Mutating a nanobody against Vsr endonuclease

The target is the DNA mismatch endonuclease Vsr from Acidisoma cellulosilyticum.

Target sequence: MAAIRTGNTKPELAVRRALHARGFRYRLHVKALPGTPDLVMPGRRVAVFVHGCFWHGCLKCDRGIRRPKENAEFWAKKLTQNQARDSRNVVDLQALGWRVVTFWECDTRSKEKLESAIDGLQTFVRV

Starting nanobody, numbered sequentially rather than by an antibody scheme: QVQLVESGGGLVQAGGSLRLSCAASGRTFGLVTMGWFRQAPGKEREFVAAIDVVTGSTYYADSVKGRFTISRDNAKNTVYLQMNSLKPEDTAVYYCAAKRTSLQVFGPEDFDYWGQGTQVTVSS

Structure prediction before any mutation:
């Protein structure tokens, strides 16, 4: 059984390193917040999730789109549960006054895509 | 309050191209997802494409993949839909839509703000 990391995943580290290089300040894994966002910027009330594409069902890459054929019903139910939890966490965070941004694993694997996503986040946070 | 204004619709021959624009104004702070829906006469509104305006991630309906490209210009709060290799079945009113979440759910009920629509007509 391959255990899912609860934090410090390779995609998460890539996002953190890119943010650090640009001088962003953030806190990690704040358990008091719904869903324990991978990082938060409290001064701007921005919460960031970095989602594994398989586990959260990314709609734009093969890792998220291709589903296991063995035990397909189990994995489909698991995905539905994860996606429902993701939606609930976003709603709860927004009710607490947070803006929520999600990075997908596939967006972190290309330096070009990651830098573009961080540029967008930088603009989003400044407000 | 967010206002979405589409432009670029029109009449085009099959195989041709059009570029739609959607400019967002008002309280655009916190918008995360913008996209396009379309509705042909007598049919339900259907998803076409979406872009996460923060991260640049793009999503497409199967019927338009490879032919349509969604893009953004954050400085202008504008998204574009480049429509190539147009077919008569692409004929519809195209609506710009926006929401404040990055959730990958693209039903009409998942979007909070809507434009007035722009007509695209593809003749054979």
């Amino acid at each position: 059984m391959a255990a899912i990391r609860t934090g410090n995943t390779k995609p998460e580290l890539a996002v953190r390193r890119a943010l650090h290089a640009r001088g962003f300040r953030y806190r990690l894994h704040v358990k008091a917040l719904p869903g324990t966002p991978d990082l938060v910027m409290p001064g701007r009330r921005v919460a960031v999730f970095v989602h594994g594409c398989f586990w959260h069902g990314c709609l734009k890459c093969d890792r998220g789109i291709r589903r296991p054929k063995e035990n397909a019903e189990f994995w489909a139910k698991k995905l539905t549960q994860n996606q429902a939890r993701d939606s609930r966490n976003v709603v709860d965070l927004q009710a607490l006054g947070w803006r929520v941004v999600t990075f997908w694993e596939c967006d972190t694997r290309s330096k070009e895509k990651l830098e573009s996503a961080i540029d967008g986040l930088q603009t989003f946070v400044r407000v | 309050q967010v206002q979405l204004v589409e432009s670029g619709g029109g009449l085009v021959q099959a195989g041709g191209s059009l570029r739609l624009s959607c400019a967002a104004s008002g309280r655009t702070f916190g918008l995360v997802t913008m996209g396009w829906f379309r509705q042909a006469p007598g049919k339900e509104r259907e998803f076409v494409a979406a872009i996460d305006v923060v991260t640049g991630s793009t999503y497409y309906a199967d019927s338009v993949k490879g032919r349509f490209t969604i893009s953004r210009d954050n400085a202008k709060n504008t998204v574009y839909l480049q429509m190539n290799s147009l077919k008569p079945e692409d004929t519809a009113v195209y609506y710009c839509a926006a929401k404040r979440t990055s959730l990958q759910v693209f039903g009409p009920e998942d979007f909070d703000y809507w434009g007035q629509g722009t007509q695209v007509t593809v003749s054979s």

All structures and binding changes here are computed predictions, not lab measurements.

Q: The binder's V54, in CDR2, sits against target V101, L121 and F124, while its S57 touches target K60 and hydrogen-bonds to D107. Is V54T+S57N expected to keep, gain or lose binding?

A: It is likely to lose a great deal, so the starting design remains the incumbent, our best so far. No reliable complex emerges. Threonine may be too polar for that greasy patch, though asparagine could also be responsible.

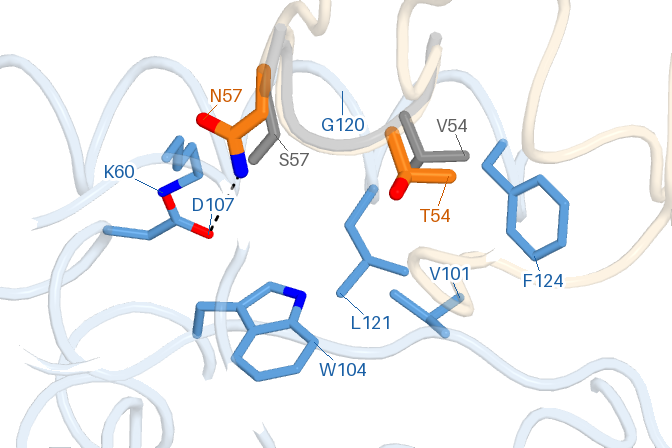
V54T+S57N near target K60, V101, D107, L121 and F124, with old side chains gray, new ones orange and target residues blue. In every panel, a dashed line is a polar contact in that particular model; a bond that most other predictions lack is treated as absent in the text.

Q: The binder's F29, in CDR1, rests on target R99 and V127, and its P108, in CDR3, makes no steady contact. True or false: F29W+P108V strengthens predicted binding.

A: True, it improves, and both mutations carry forward. W29 keeps the old contacts and adds a hydrogen bond to the target's V127 backbone, which tryptophan's ring NH can offer and phenylalanine cannot. V108 still has no steady contact, but an indirect contribution is possible.

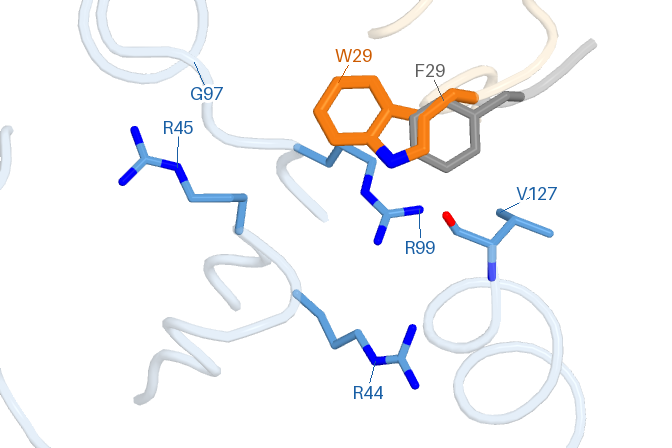
F29W beside target R45, R99 and V127.

Q: The binder's Y59, in CDR2, leans on target K60. Its Q104, in CDR3, meets target C58, L59 and W104 and hydrogen-bonds to the L59 backbone. Does Y59D+Q104M undermine the incumbent's predicted binding?

A: Yes, severely, and the binder has no trustworthy placement. Methionine lacks glutamine's hydrogen-bonding amide and aspartate lacks tyrosine's broad ring, so either could cost the grip on this target loop.

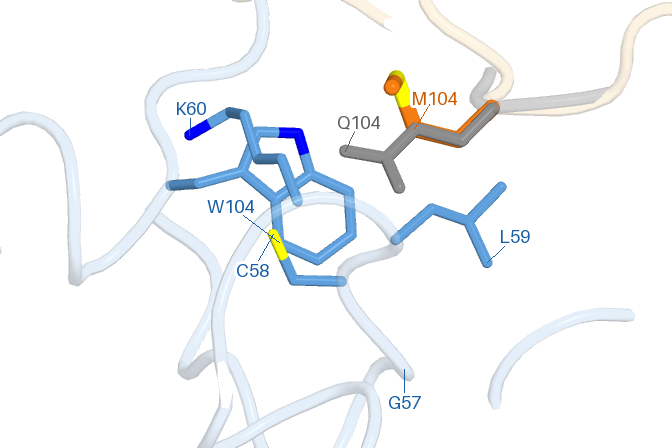
Q104M laid onto the earlier design's pose, near target C58, L59 and W104.

Q: The binder's S57 and Y59 both touch target K60, and S57 also hydrogen-bonds to target D107. Could S57V+Y59R weaken the modelled interaction?

A: Yes, it likely weakens it greatly, leaving the binding position uncertain. Valine's side chain cannot hydrogen-bond, and arginine would bring a positive charge close to the target's lysine. Both are plausible causes.

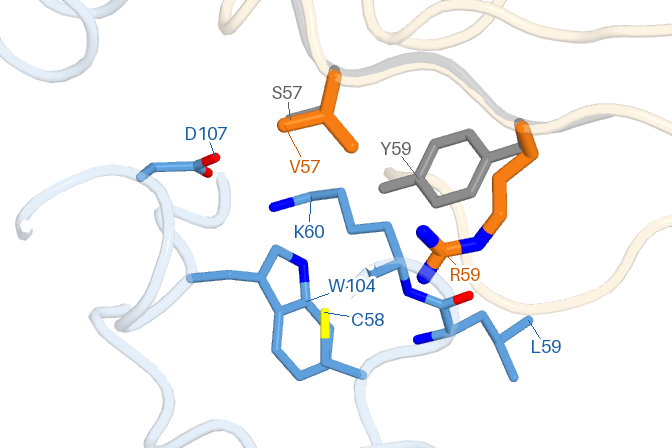
S57V+Y59R laid onto the earlier design's pose, near target L59, K60 and D107.

Q: In CDR3, the binder's L103 lies along a target helix at S87 and V90, and its Q104 holds the target loop at C58 and L59, along with W104. Rate L103D+Q104G for predicted binding: helps, hurts or neutral?

A: It hurts badly, with no convincing docked structure. Aspartate would put an acid near target D86, while glycine removes the glutamine side chain altogether. The two effects cannot be separated.

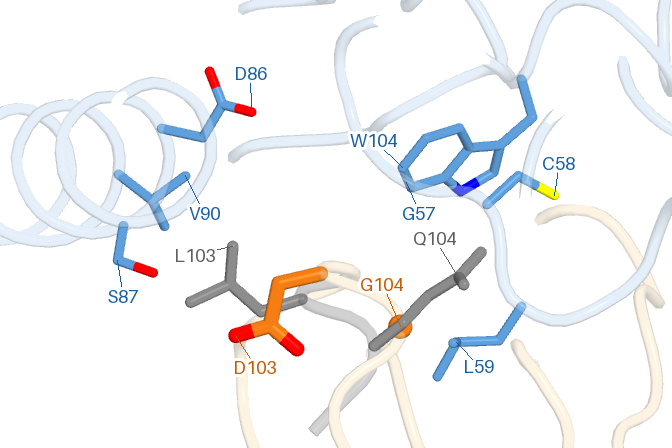
L103D+Q104G near target C58, L59, D86, S87, V90 and W104.

Q: Also in CDR3, the binder's R100 makes a backbone hydrogen bond to target Q94, and its S102 hydrogen-bonds to target T102. Should we expect R100G+S102G to keep, gain or lose binding?

A: It is likely to gain, and becomes the incumbent. G100 keeps the Q94 bond, which needs no side chain. G102 trades the T102 bond for a backbone bond to target W104, and the binder's W29 adds one to target R99. The glycines may let the loop settle more comfortably, though neither is tested alone.

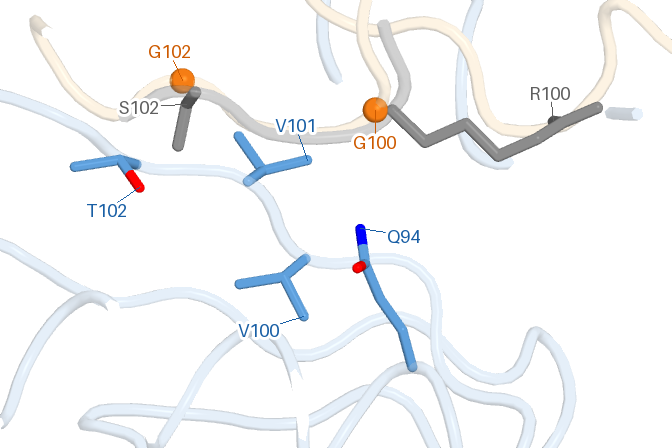
R100G+S102G near target Q94, V101 and T102.

Q: The binder's V54 nestles against target V101, L121 and F124, and its S57 contacts target K60 and D107. True or false: V54M+S57E strengthens predicted binding.

A: False; it gets much weaker, and no dependable complex forms in the model. Methionine is hydrophobic but may be too long for the space valine fills. Glutamate could pair with K60, but it also risks repulsion from D107.

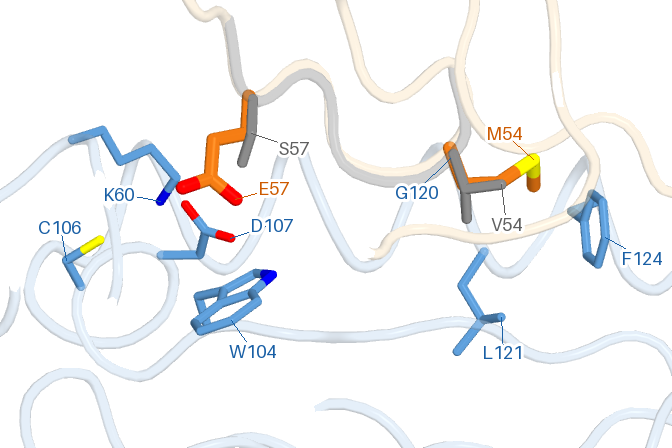
V54M+S57E laid onto the earlier design's pose, near target K60, D107, L121 and F124.

Q: The binder's Y59 touches target K60, and its F106, in CDR3, touches target L59. Does Y59I+F106W undermine the incumbent's modelled hold?

A: Yes, by a wide margin, and the orientation becomes unresolved. Both replacements are hydrophobic, so greasiness alone seems insufficient here. Isoleucine may miss the flat contact of tyrosine, or tryptophan may crowd the target loop.

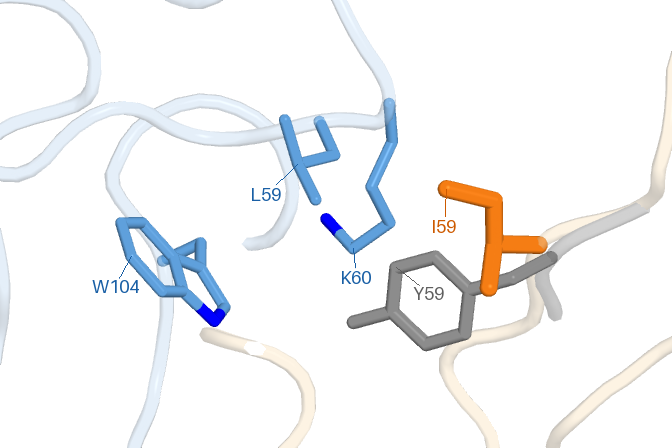
Y59I near target L59, K60 and W104.

Q: The binder's T58, in CDR2, only grazes target K60, and its G100 bonds through its backbone to target Q94. Could T58A+G100K weaken the predicted interaction?

A: Unlikely; it should strengthen it, and both mutations are kept. A58 still grazes K60 and K100 retains the Q94 bond, while the binder's W29 loses its backbone bond to target R99. These contacts do not explain the gain.

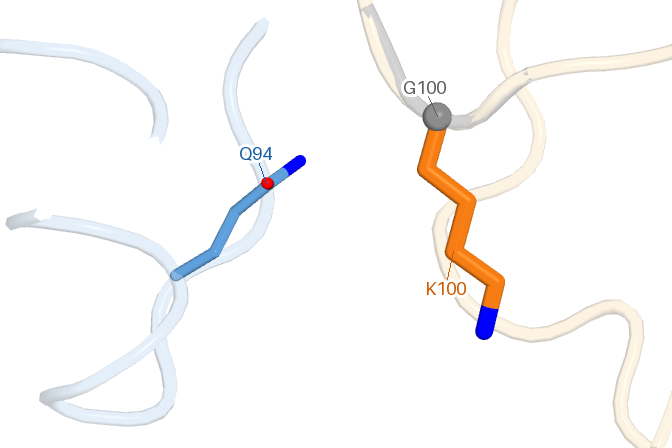
G100K beside target Q94.

Q: The binder's L31, in CDR1, brushes target F124, which its V54 also contacts along with V101 and L121. Rate L31R+V54S for modelled binding: helps, hurts or neutral?

A: It hurts heavily, and no credible arrangement is found. Both mutations replace hydrophobic side chains with polar ones beside a nonpolar patch. Threonine, methionine and serine at 54 have each accompanied a large loss, hinting that valine's shape and greasiness both matter, though each came with a second mutation.

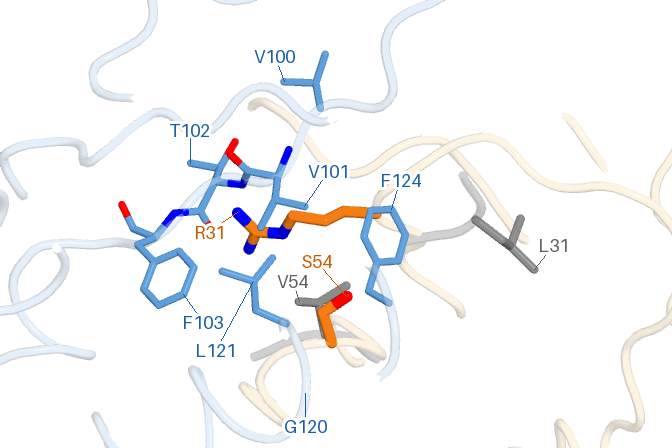
L31R+V54S laid onto the earlier design's pose, near target V101, L121 and F124.

Q: The binder's G30, in CDR1, skims target R99 and F124, while its L103 now lies against target D86, S87 and V90. Is G30E+L103R predicted to keep, gain or lose binding?

A: It is likely to lose binding, so the incumbent stays. E30 skims only R99, and R103 keeps S87 and V90 but loses D86. The binder's W29 swaps its packing against target R99 for a backbone hydrogen bond. Opposite charges are available to both new residues, yet neither appears to form a salt bridge.

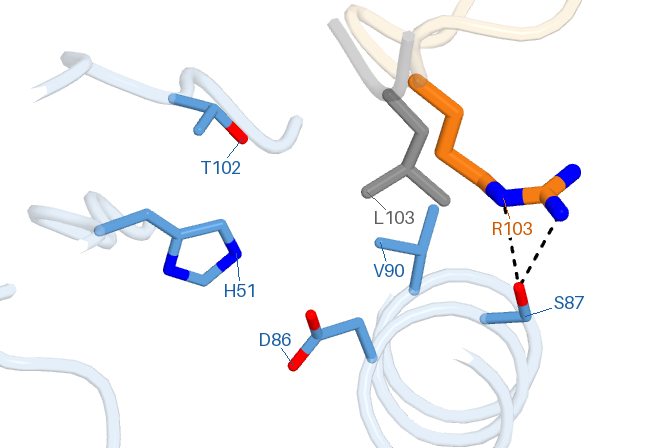
L103R near target D86, S87 and V90.

Q: The binder's S57 touches target K60 and hydrogen-bonds to D107, and its G102 now makes only light contact with target T102 and W104. True or false: S57K+G102A improves computed binding.

A: False; it falls sharply, and the model cannot place the binder with confidence. Lysine might attract D107 but be repelled by K60. Alternatively, alanine may restrict a backbone shape that glycine allows.

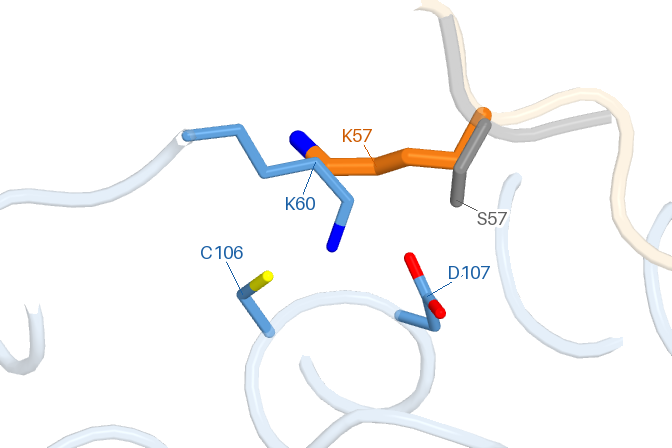
S57K laid onto the earlier design's pose, near target K60, C106 and D107.

Q: The binder's G30 sits just within reach of target R99 and F124. Does G30A undermine the incumbent's predicted binding?

A: No, it keeps pace, though without an advantage it is not adopted. A30 has the same faint contacts, and the binder's W29 regains a backbone bond to target R99. There seems to be room for a methyl group, but little for it to do.

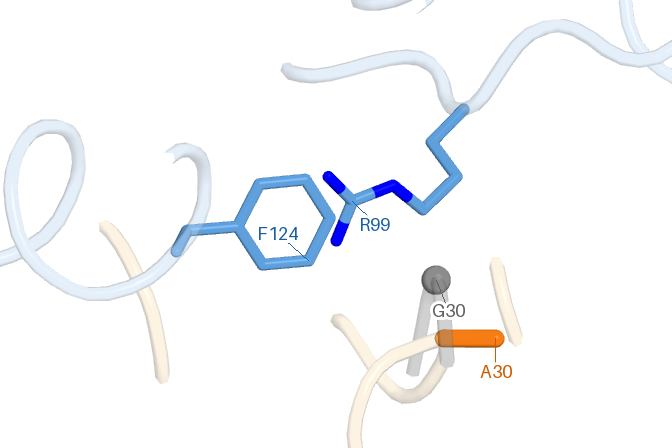
G30A beside target R99 and F124.

Q: The binder's T55, in CDR2, tucks against target F103 on a strand and A117 on a helix. Could T55H weaken the modelled interaction?

A: Yes, it likely weakens it a great deal, and this time one mutation is responsible. H55 keeps A117 and reaches target D107 but loses F103. The ring is probably too bulky to sit where compact threonine does.

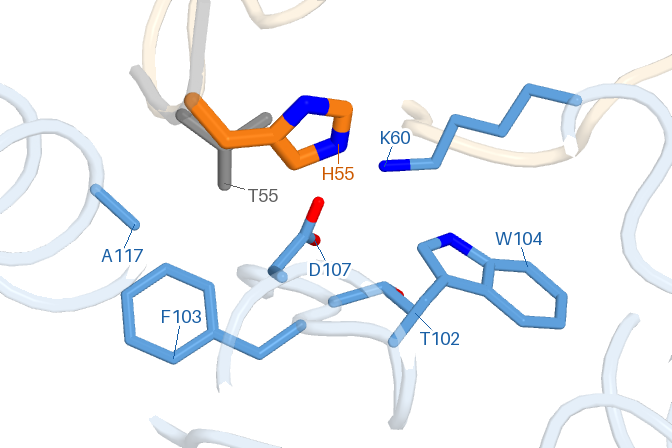
T55H near target F103, D107 and A117.

Q: The binder's S57 rests against target K60 and hydrogen-bonds to D107. Rate S57H for predicted binding: helps, hurts or neutral?

A: It helps, and becomes the incumbent. H57 preserves both interactions and adds packing against target W104 and D107. Histidine seems to combine hydrogen bonding with a flat, usually uncharged ring, a combination that asparagine, valine, glutamate and lysine all lack.

The wider interface shifts too. The binder's Y59 moves from target K60 to L59, its framework R72 hydrogen-bonds to the target's S116 backbone, and its N74 meets target T123. Binder L103 and F106 let go of target D86 and L59, respectively.

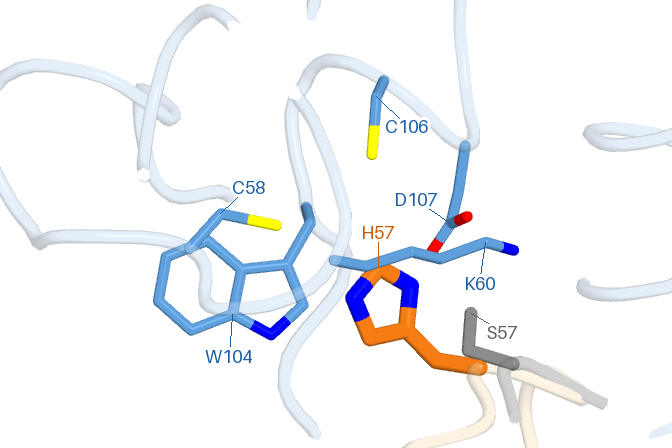
S57H near target K60, W104 and D107.

Q: The binder's Y59 now leans on target L59, and its K100 makes the backbone bond to target Q94. Would Y59R+K100R be expected to keep, gain or lose binding?

A: It is likely to lose a lot, with no well-defined complex, so the incumbent stays. Arginine at 100 was compatible with the starting interface, which casts more suspicion on the lost tyrosine, without proving it.

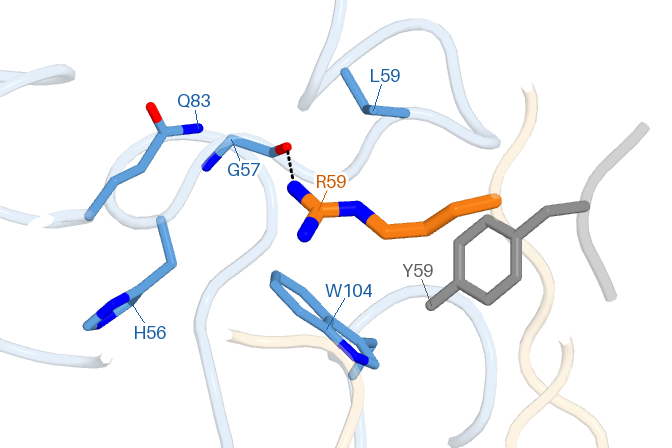
Y59R near target H56, G57, L59 and W104.

The best design overall comes from the S57H trial and carries F29W+S57H+T58A+R100K+S102G+P108V. Its interface is confidently modelled, and its predicted binding is far better than at the start.

Final sequence: QVQLVESGGGLVQAGGSLRLSCAASGRTWGLVTMGWFRQAPGKEREFVAAIDVVTGHAYYADSVKGRFTISRDNAKNTVYLQMNSLKPEDTAVYYCAAKKTGLQVFGVEDFDYWGQGTQVTVSS

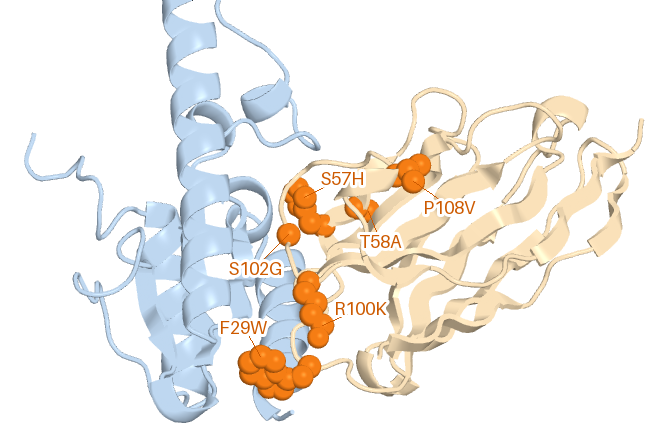
The whole final complex, with the target pale blue, the binder pale orange and side chains that differ from the start as orange spheres.

The predictions favor compact side chains on the target's hydrophobic patch: binder V32 against F124, V54 against V101, L121 and F124, and T55 against F103 and A117. They favor rings around it, with binder W29 on target R45, R99 and V127, H57 on K60, W104 and D107, and Y59 on L59. Histidine at 57, with its hydrogen bond to D107, is the only gain traced to a single mutation.

In CDR3, they favor keeping glutamine at 104 to hydrogen-bond to the backbone of target G57 and L59, leucine at 103 against target S87 and V90, and threonine at 101 against V90. Glycine appears to suit binder position 102, while position 100 holds target Q94 through its backbone and tolerates quite different side chains.

The predictions argue against histidine's bulk at binder position 55. More tentatively, since these mutations came in pairs, they discourage replacing the binder's V54, Y59 or Q104, or placing a charge at 57 or 103 just because the target has an opposite one nearby.